# Mutating a minibinder against a HEAT repeat protein

The target was a HEAT repeat domain-containing protein from Streptomycetaceae.

Target sequence: MLSRVAWASDENARAAIDELADRVCALGFVVSEATSSVVPFLLELAEIPDGQCKLEIIELITAIYAARQWNDAAAAAAPQYRSNFEDKVSWELNSKAAVLAGAEVIESLAHHIDPQVAGAARHLLDMLGQGDS

Starting binder sequence: SKEFEEAVEPAYALFLLVVYLDPRSKKYPKLREIGDKYYEKIQAAKTAEEKLKLMAEGHAERRKALAELEAADAQ

Computed backbone of the complex, before any changes:
């Protein structure tokens, strides 16, 4: 209990987000099977009123939503190899769906007093409206 | 799967941050109680998949409780 409360800080939040980014959006554009399961926690952390990592979280969620590496790889693959990418393509689809499911949180962040946070959130909202399928 | 195993530690860090960094957990003791309950369940879980499911359950329970508590305060 006490160690959890003492540990919970913006410094450790930033470290956790940085480590998580490598697991859920490698190199800034490669999602994994776990990515869609993690997005709701990123959104909840971004929603915390006093949180200091909102911009970093919005940027990570934007990278997750924009990720196309598996779709691009499937499209570039010779026809006999395309089935090797079916699961990975579904990871991208599921991750985009998880981000879309958080649109209310993202809309809330678009009204944030910090203009960098608000601007990043509005950019993401524009992507959701344009890339929605 | 291996992807879930690799994600569980940083996702668990996010779960703890949501519970213990959120000033609303201090304002509403029930949110802390829900967080502590799921912390104990997650500690007891044997697999990464089970831990992630419990984190999702705890998230849903906390959000429902928050909505009810804030609605009650608005009256």
């Amino acid at each position: 209990m006490l160690s959890r409360v003492a540990w919970a800080s913006d410094e450790n939040a930033r470290a956790a987000i940085d480590e998580l980014a490598d697991r859920v959006c490698a190199l800034g554009f490669v999602v994994s099977e776990a990515t869609s399961s993690v997005v709701p926690f990123l959104l909840e952390l971004a929603e915390i009123p006093d949180g200091q990592c909102k911009l970093e979280i919005i940027e990570l969620i934007t990278a997750i939503y924009a990720a196309r590496q598996w779709n691009d790889a499937a499209a570039a693959a010779a026809p006999q190899y395309r089935s090797n990418f079916e699961d990975k393509v579904s990871w991208e689809l599921n991750s985009k769906a998880a981000v879309l499911a958080g649109a209310e949180v993202i809309e809330s962040l678009a009204h944030h007093i910090d203009p960098q946070v608000a601007g990043a959130a509005r950019h993401l909202l524009d992507m959701l409206g344009q890339g929605d399928s | 799967s291996k992807e879930f195993e690799e994600a569980v530690e940083p996702a668990y860090a996010l779960f703890l941050l949501v519970v213990y960094l959120d000033p609303r957990s201090k304002k509403y003791p029930k949110l802390r109680e829900i967080g502590d309950k799921y912390y104990e369940k997650i500690q007891a879980a044997k697999t990464a998949e089970e831990k992630l499911k419990l984190m999702a359950e705890g998230h849903a329970e906390r959000r429902k409780a928050l909505a009810e508590l804030e609605a009650a305060d608005a009256q």

All structures and binding effects described here were computed, not measured, and would need testing in the laboratory.

## Design 1: Ala13Met, Val18Ile, Met55Leu, His59Ser

With methionine in place of the binder's Ala13, isoleucine in place of Val18, leucine in place of Met55 and serine in place of His59, predicted affinity improved greatly. On binder helix 1, Met13 kept target Trp7 and added Ala16, while Ile18 kept target Glu44 and Leu45 and added Phe41. On helix 4, Leu55 still met target Phe41, and Ser59 gave up histidine's packing but retained its hydrogen bond to target Glu44. Binder Phe15 also gained contact with Phe41.

Fuller hydrophobic packing may explain the gain, though no single mutation could be credited. This design became the parent sequence.

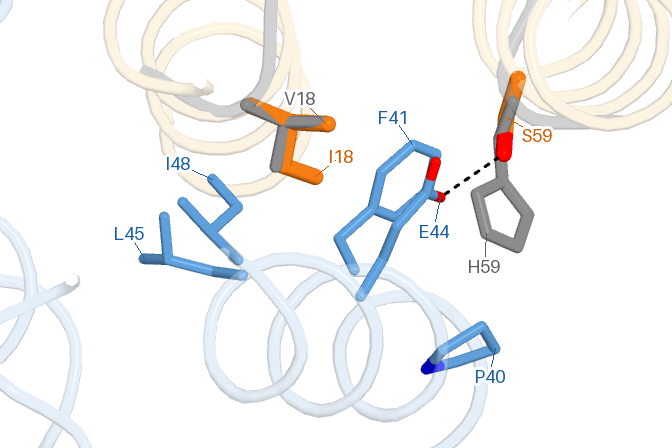
Val18Ile and His59Ser near target Phe41, Glu44 and Leu45, with old side chains gray, new ones orange and target residues blue. These views use one predicted model apiece and draw its polar contacts as dashes; the text goes by what most predictions agree on, which may be fewer bonds.

## Design 2: Phe4Glu, Leu16Lys, Tyr39Phe, Ser59Thr

The model suggested that glutamate in place of Phe4, lysine in place of Leu16, phenylalanine in place of Tyr39 and threonine in place of Ser59 left affinity lower than before. The first three positions lost their respective contacts with target Glu33, Trp7 and Arg4, and Thr59 touched target Glu44 without the hydrogen bond. Any of these losses could have mattered, and the parent sequence was kept.

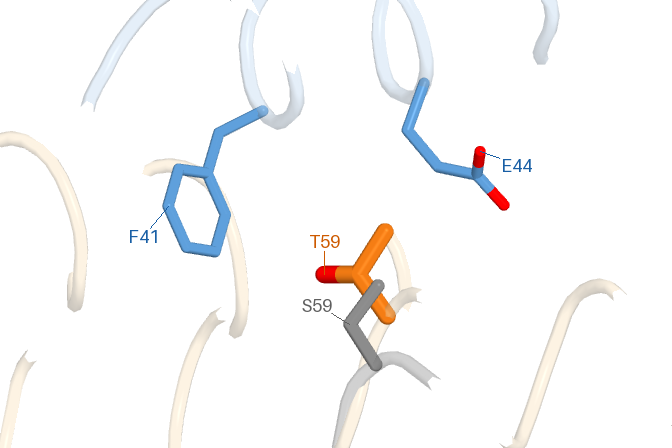
Ser59Thr beside target Phe41 and Glu44.

## Design 3: Glu6Lys

Lysine in place of Glu6, on helix 1, severely compromised predicted affinity. Glutamate had only grazed target Arg23, and lysine found no lasting partner. Binder Tyr20 and Leu21 also lost packing against target Arg4 and Ser9, respectively. A positive charge near Arg23 may be unfavorable, although so faint a contact hardly explained the size of the drop.

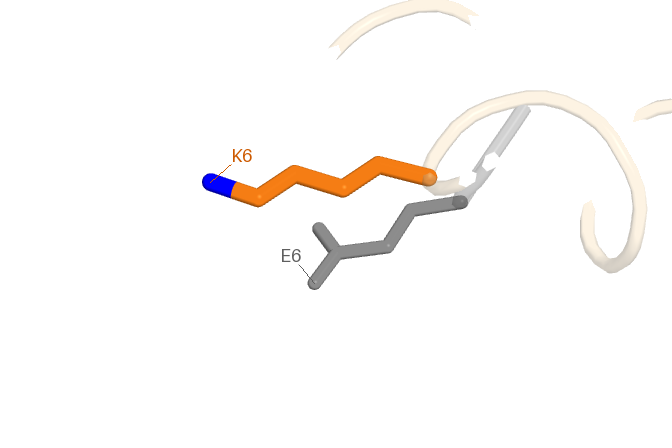
Glu6Lys, with no target residue near enough to draw.

## Design 4: Leu21Gly

In predicted binding, the variant with glycine in place of Leu21 was greatly impaired. At the end of helix 1, leucine had rested against target Ala8 and Ser9; without it, the binder could not be placed reliably. Glycine has no side chain to pack and tends to loosen helices, and either effect could have contributed.

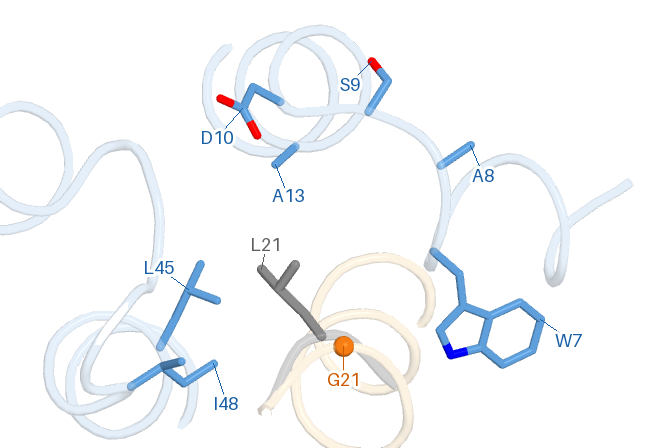
Leu21Gly near target Trp7, Ala8, Ser9 and Ala13.

## Design 5: Pro10Val, Leu21Ala, Leu55Met, Glu61Leu

With valine in place of Pro10, alanine in place of Leu21, methionine in place of Leu55 and leucine in place of Glu61, computed affinity declined steeply. Val10 kept target Leu20 but lost Arg23, and Ala21 merely brushed target Trp7 instead of covering Ala8 and Ser9. Position 55 stayed on target Phe41, while position 61 remained without a steady partner. Shortening Leu21 was a plausible cause, given the glycine result.

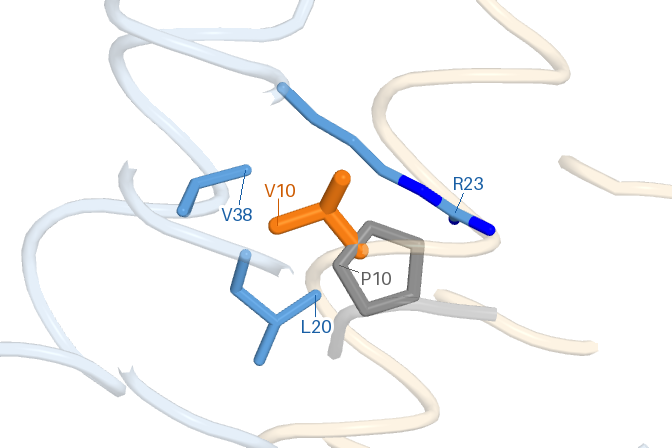
Pro10Val beside target Leu20, Arg23 and Val38.

## Design 6: Pro10Val, Leu21Ala, Leu55Met, Arg63Lys

The model suggested that valine in place of Pro10, alanine in place of Leu21, methionine in place of Leu55 and lysine in place of Arg63 left affinity far lower. Val10 traded target Leu20 and Arg23 for glancing contacts with Leu27 and Val38, and Ala21 left target Ala8 and Ser9 for Ile17. Met55 kept target Phe41, but Lys63 lacked arginine's salt bridge to target Glu44. The changed partners hinted that helix 1 sat differently.

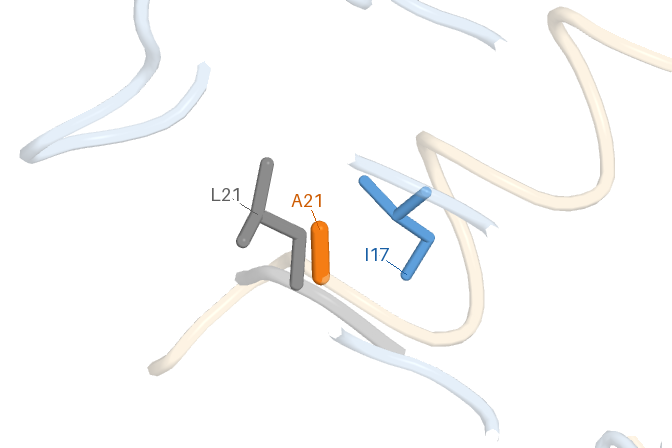
Leu21Ala near target Ile17, with the old binder laid onto the new pose.

## Design 7: Tyr39Leu

Leucine in place of Tyr39, on helix 3, boosted predicted affinity. Both side chains lay against target Arg4. Binder Tyr20 gained packing with target Ala8, while its hydrogen bond to Arg4 disappeared, as did binder Asp36's salt bridge to that arginine. The smaller leucine perhaps let its neighbors settle well enough to offset those polar losses. This design became the parent sequence.

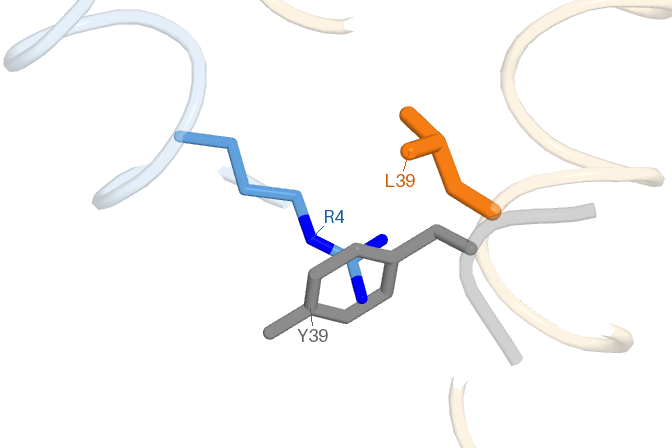
Tyr39Leu beside target Arg4.

## Design 8: Leu21Gly with Leu39 present

With glycine in place of Leu21 in the new parent sequence, modelled binding was again greatly impaired. Leucine had still covered target Ala8 and Ser9, and its removal left no dependable binding arrangement. Leu39 evidently could not compensate.

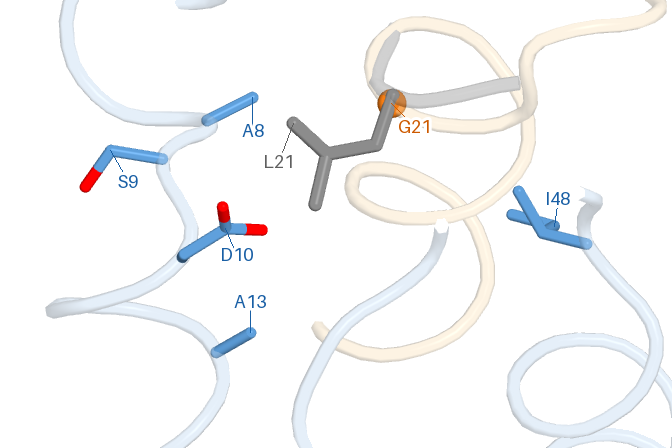
Leu21Gly laid onto the earlier design's pose, near target Ala8, Ser9 and Ala13.

## Design 9: Pro10Leu

For the variant with leucine in place of Pro10, predicted affinity declined. In the parent sequence, this helix 1 proline touched target Val38; leucine instead reached target Glu19, Leu20 and Arg23. The salt bridge to Arg23 passed from binder Glu9 to Glu6, and binder Asp36 regained its bridge to target Arg4. Broader contact did not help, possibly because compact proline suited the local shape better.

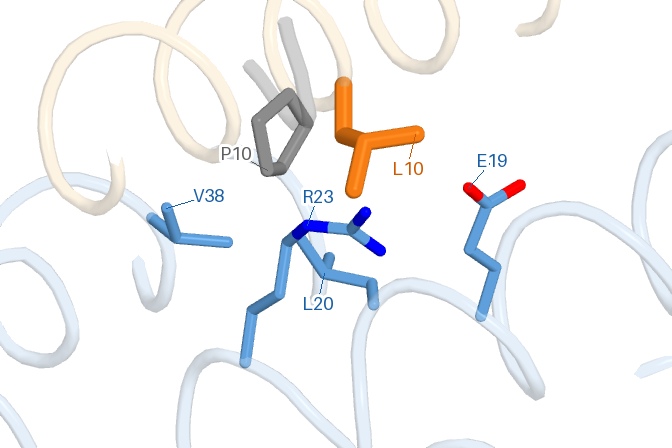
Pro10Leu among target Glu19, Leu20, Arg23 and Val38.

## Design 10: Asp36Tyr

The model suggested that tyrosine in place of Asp36 left affinity much lower than before. This helix 3 position lost contact with target Met1 and the binder shifted, separating its Glu9, Pro10 and Leu16 from target Arg23, Val38 and Arg4, respectively. A small acidic residue may suit the area near positively charged Arg4 better than a bulky neutral one.

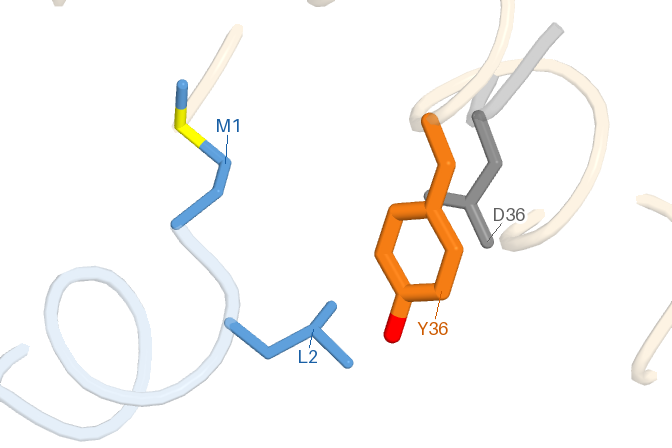
Asp36Tyr near target Met1 and Leu2.

## Design 11: Pro10Leu, Ile18Leu, Leu21Ala, Thr47Ser

Leucine in place of both Pro10 and Ile18, alanine in place of Leu21 and serine in place of Thr47 together badly compromised expected affinity. No trustworthy complex emerged. Pro10 had contacted target Val38, Ile18 target Glu44 and Leu45, and Leu21 target Ala8 and Ser9, whereas loop residue Thr47 had no stable partner. Disturbing helix 1 at three points was the likelier cause.

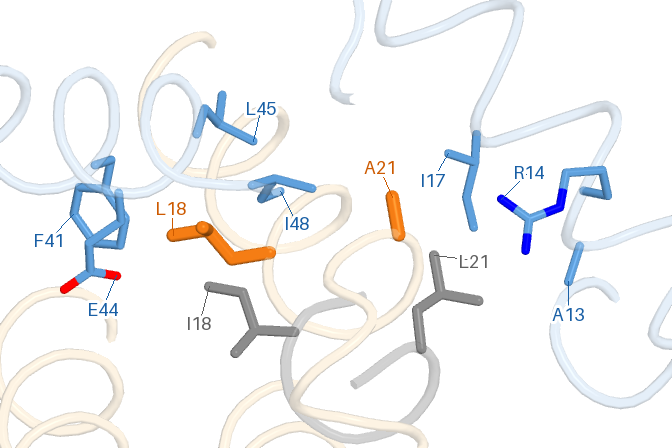
Ile18Leu and Leu21Ala near target Ala13, Ile17, Glu44 and Leu45.

## Design 12: Ala7Leu, Leu52Glu, Arg62Ala, Arg63Met

With leucine in place of Ala7, glutamate in place of Leu52, alanine in place of Arg62 and methionine in place of Arg63, predicted binding was heavily impaired. Ala7 had sat against target Ala34, Leu52 had skimmed target Ser37, and Arg63 had formed a salt bridge with target Glu47; Arg62 had no persistent contact. Crowding at position 7 or the missing charge pair might have been responsible, but the variant's placement was too uncertain to tell.

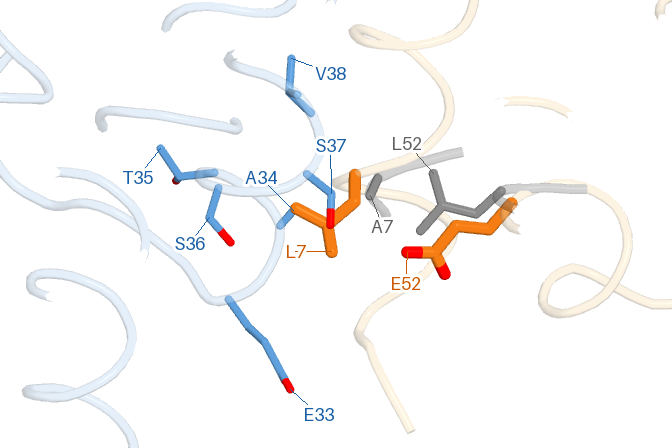
Ala7Leu and Leu52Glu laid onto the earlier design's pose, near target Ala34 and Ser37.

## Design 13: Pro23Leu, Arg24Ile, Leu52Tyr, Leu55Tyr

With leucine in place of Pro23, isoleucine in place of Arg24 and tyrosine in place of both Leu52 and Leu55, computed affinity fell sharply. Pro23 and Arg24, on helix 2, had leaned on target Pro49, while Leu52 lay near target Ser37 and Leu55 against target Phe41. The tyrosines may have been too bulky, though without a reliable pose the cause stayed open.

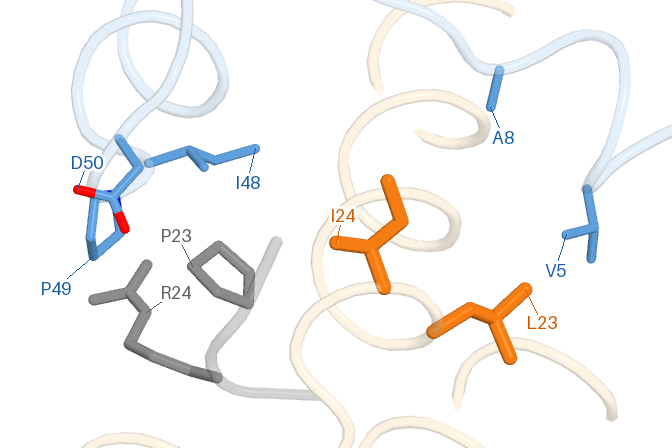
Pro23Leu and Arg24Ile laid onto the earlier design's pose, near target Ile48, Pro49 and Asp50.

## Design 14: Pro10Val, Tyr12Glu, Met13Ala, Arg63Lys

The model suggested that valine in place of Pro10, glutamate in place of Tyr12, alanine in place of Met13 and lysine in place of Arg63 left affinity far lower. The binder shifted, taking position 10 from target Val38 to Arg23 and position 13 from target Ala16 to Leu20. Glu12 lost tyrosine's faint contact with target Arg4, and Lys63 only grazed target Glu44 instead of pairing with Glu47. The individual effects could not be separated.

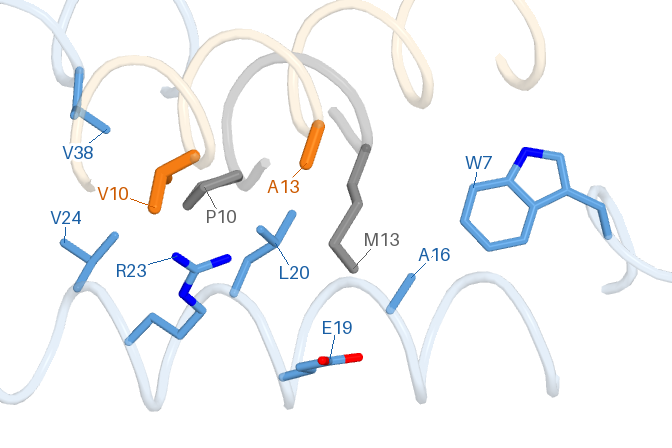
Pro10Val and Met13Ala near target Ala16, Leu20, Arg23 and Val38.

## Design 15: Leu16Ala, Ile18Val, Ala56Arg, Arg63Val

Alanine in place of Leu16, valine in place of Ile18, arginine in place of Ala56 and valine in place of Arg63 strongly compromised predicted affinity. The mutations trimmed side chains facing target Arg4, Trp7, Glu44 and Leu45, put a charge near target Phe41 and removed the partner of target Glu47. Each could have contributed, but the model offered no convincing complex to inspect.

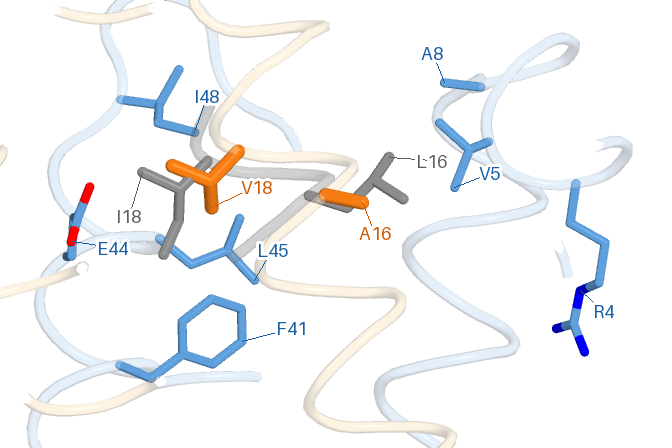
Leu16Ala and Ile18Val near target Arg4, Phe41, Glu44 and Leu45.

## Design 16: Ala11Gln, Leu16Tyr, Asp36Met, Leu52Phe

With glutamine in place of Ala11, tyrosine in place of Leu16, methionine in place of Asp36 and phenylalanine in place of Leu52, modelled binding was greatly impaired. Gln11 kept target Phe41 and added Ser37, which position 52 no longer touched. Tyr16 held target Trp7 but lost Arg4, Met36 lost target Met1, and binder Tyr20 lost target Arg4 and Val5. As with Asp36Tyr, a looser hold on the target's N-terminal end may have been costly.

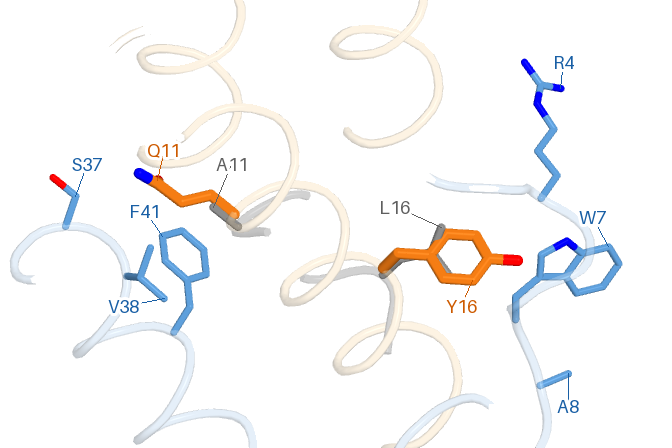
Ala11Gln and Leu16Tyr near target Arg4, Trp7, Ser37 and Phe41.

## The resulting sequence

Design 7 ranked best, with predicted binding far stronger than that of the starting binder. It carried Met13, Ile18, Leu39, Leu55 and Ser59.

Final binder sequence: SKEFEEAVEPAYMLFLLIVYLDPRSKKYPKLREIGDKYLEKIQAAKTAEEKLKLLAEGSAERRKALAELEAADAQ

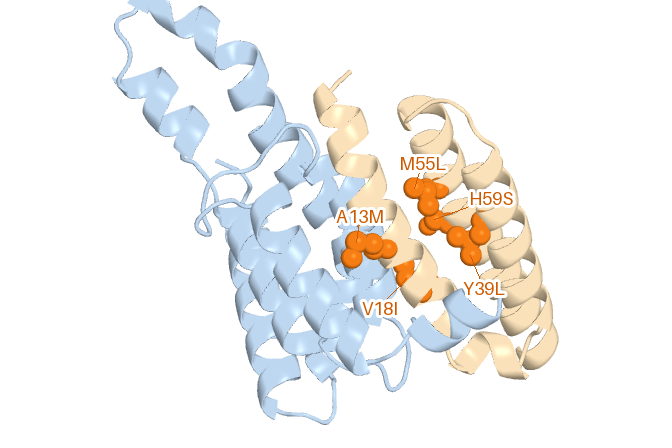
The final complex, with the target pale blue, the binder pale orange and side chains that differ from the start as orange spheres.

## What the predictions favored

The predictions favored a largely hydrophobic face on binder helix 1. Met13, Leu14, Phe15, Leu16, Leu17 and Ile18 covered a target surface including Trp7, Ala16, Leu20, Phe41 and Leu45, while binder Tyr20 lay against target Arg4, Val5 and Ala8. Single mutations gave the clearest preferences in the binder: leucine over glycine at 21, leucine over tyrosine at 39, proline over leucine at 10, and the original acidic residues at 6 and 36.

Other preferences rested on combined mutations and were less certain: methionine at 13, isoleucine at 18, leucine at 55 against target Phe41, a small hydrogen-bonding serine at 59 for target Glu44, and arginine at 63 for target Glu47. The changes most clearly worth avoiding were stripping away the binder's Leu21 side chain, reversing the charge of Glu6 and putting a bulky neutral residue in place of Asp36.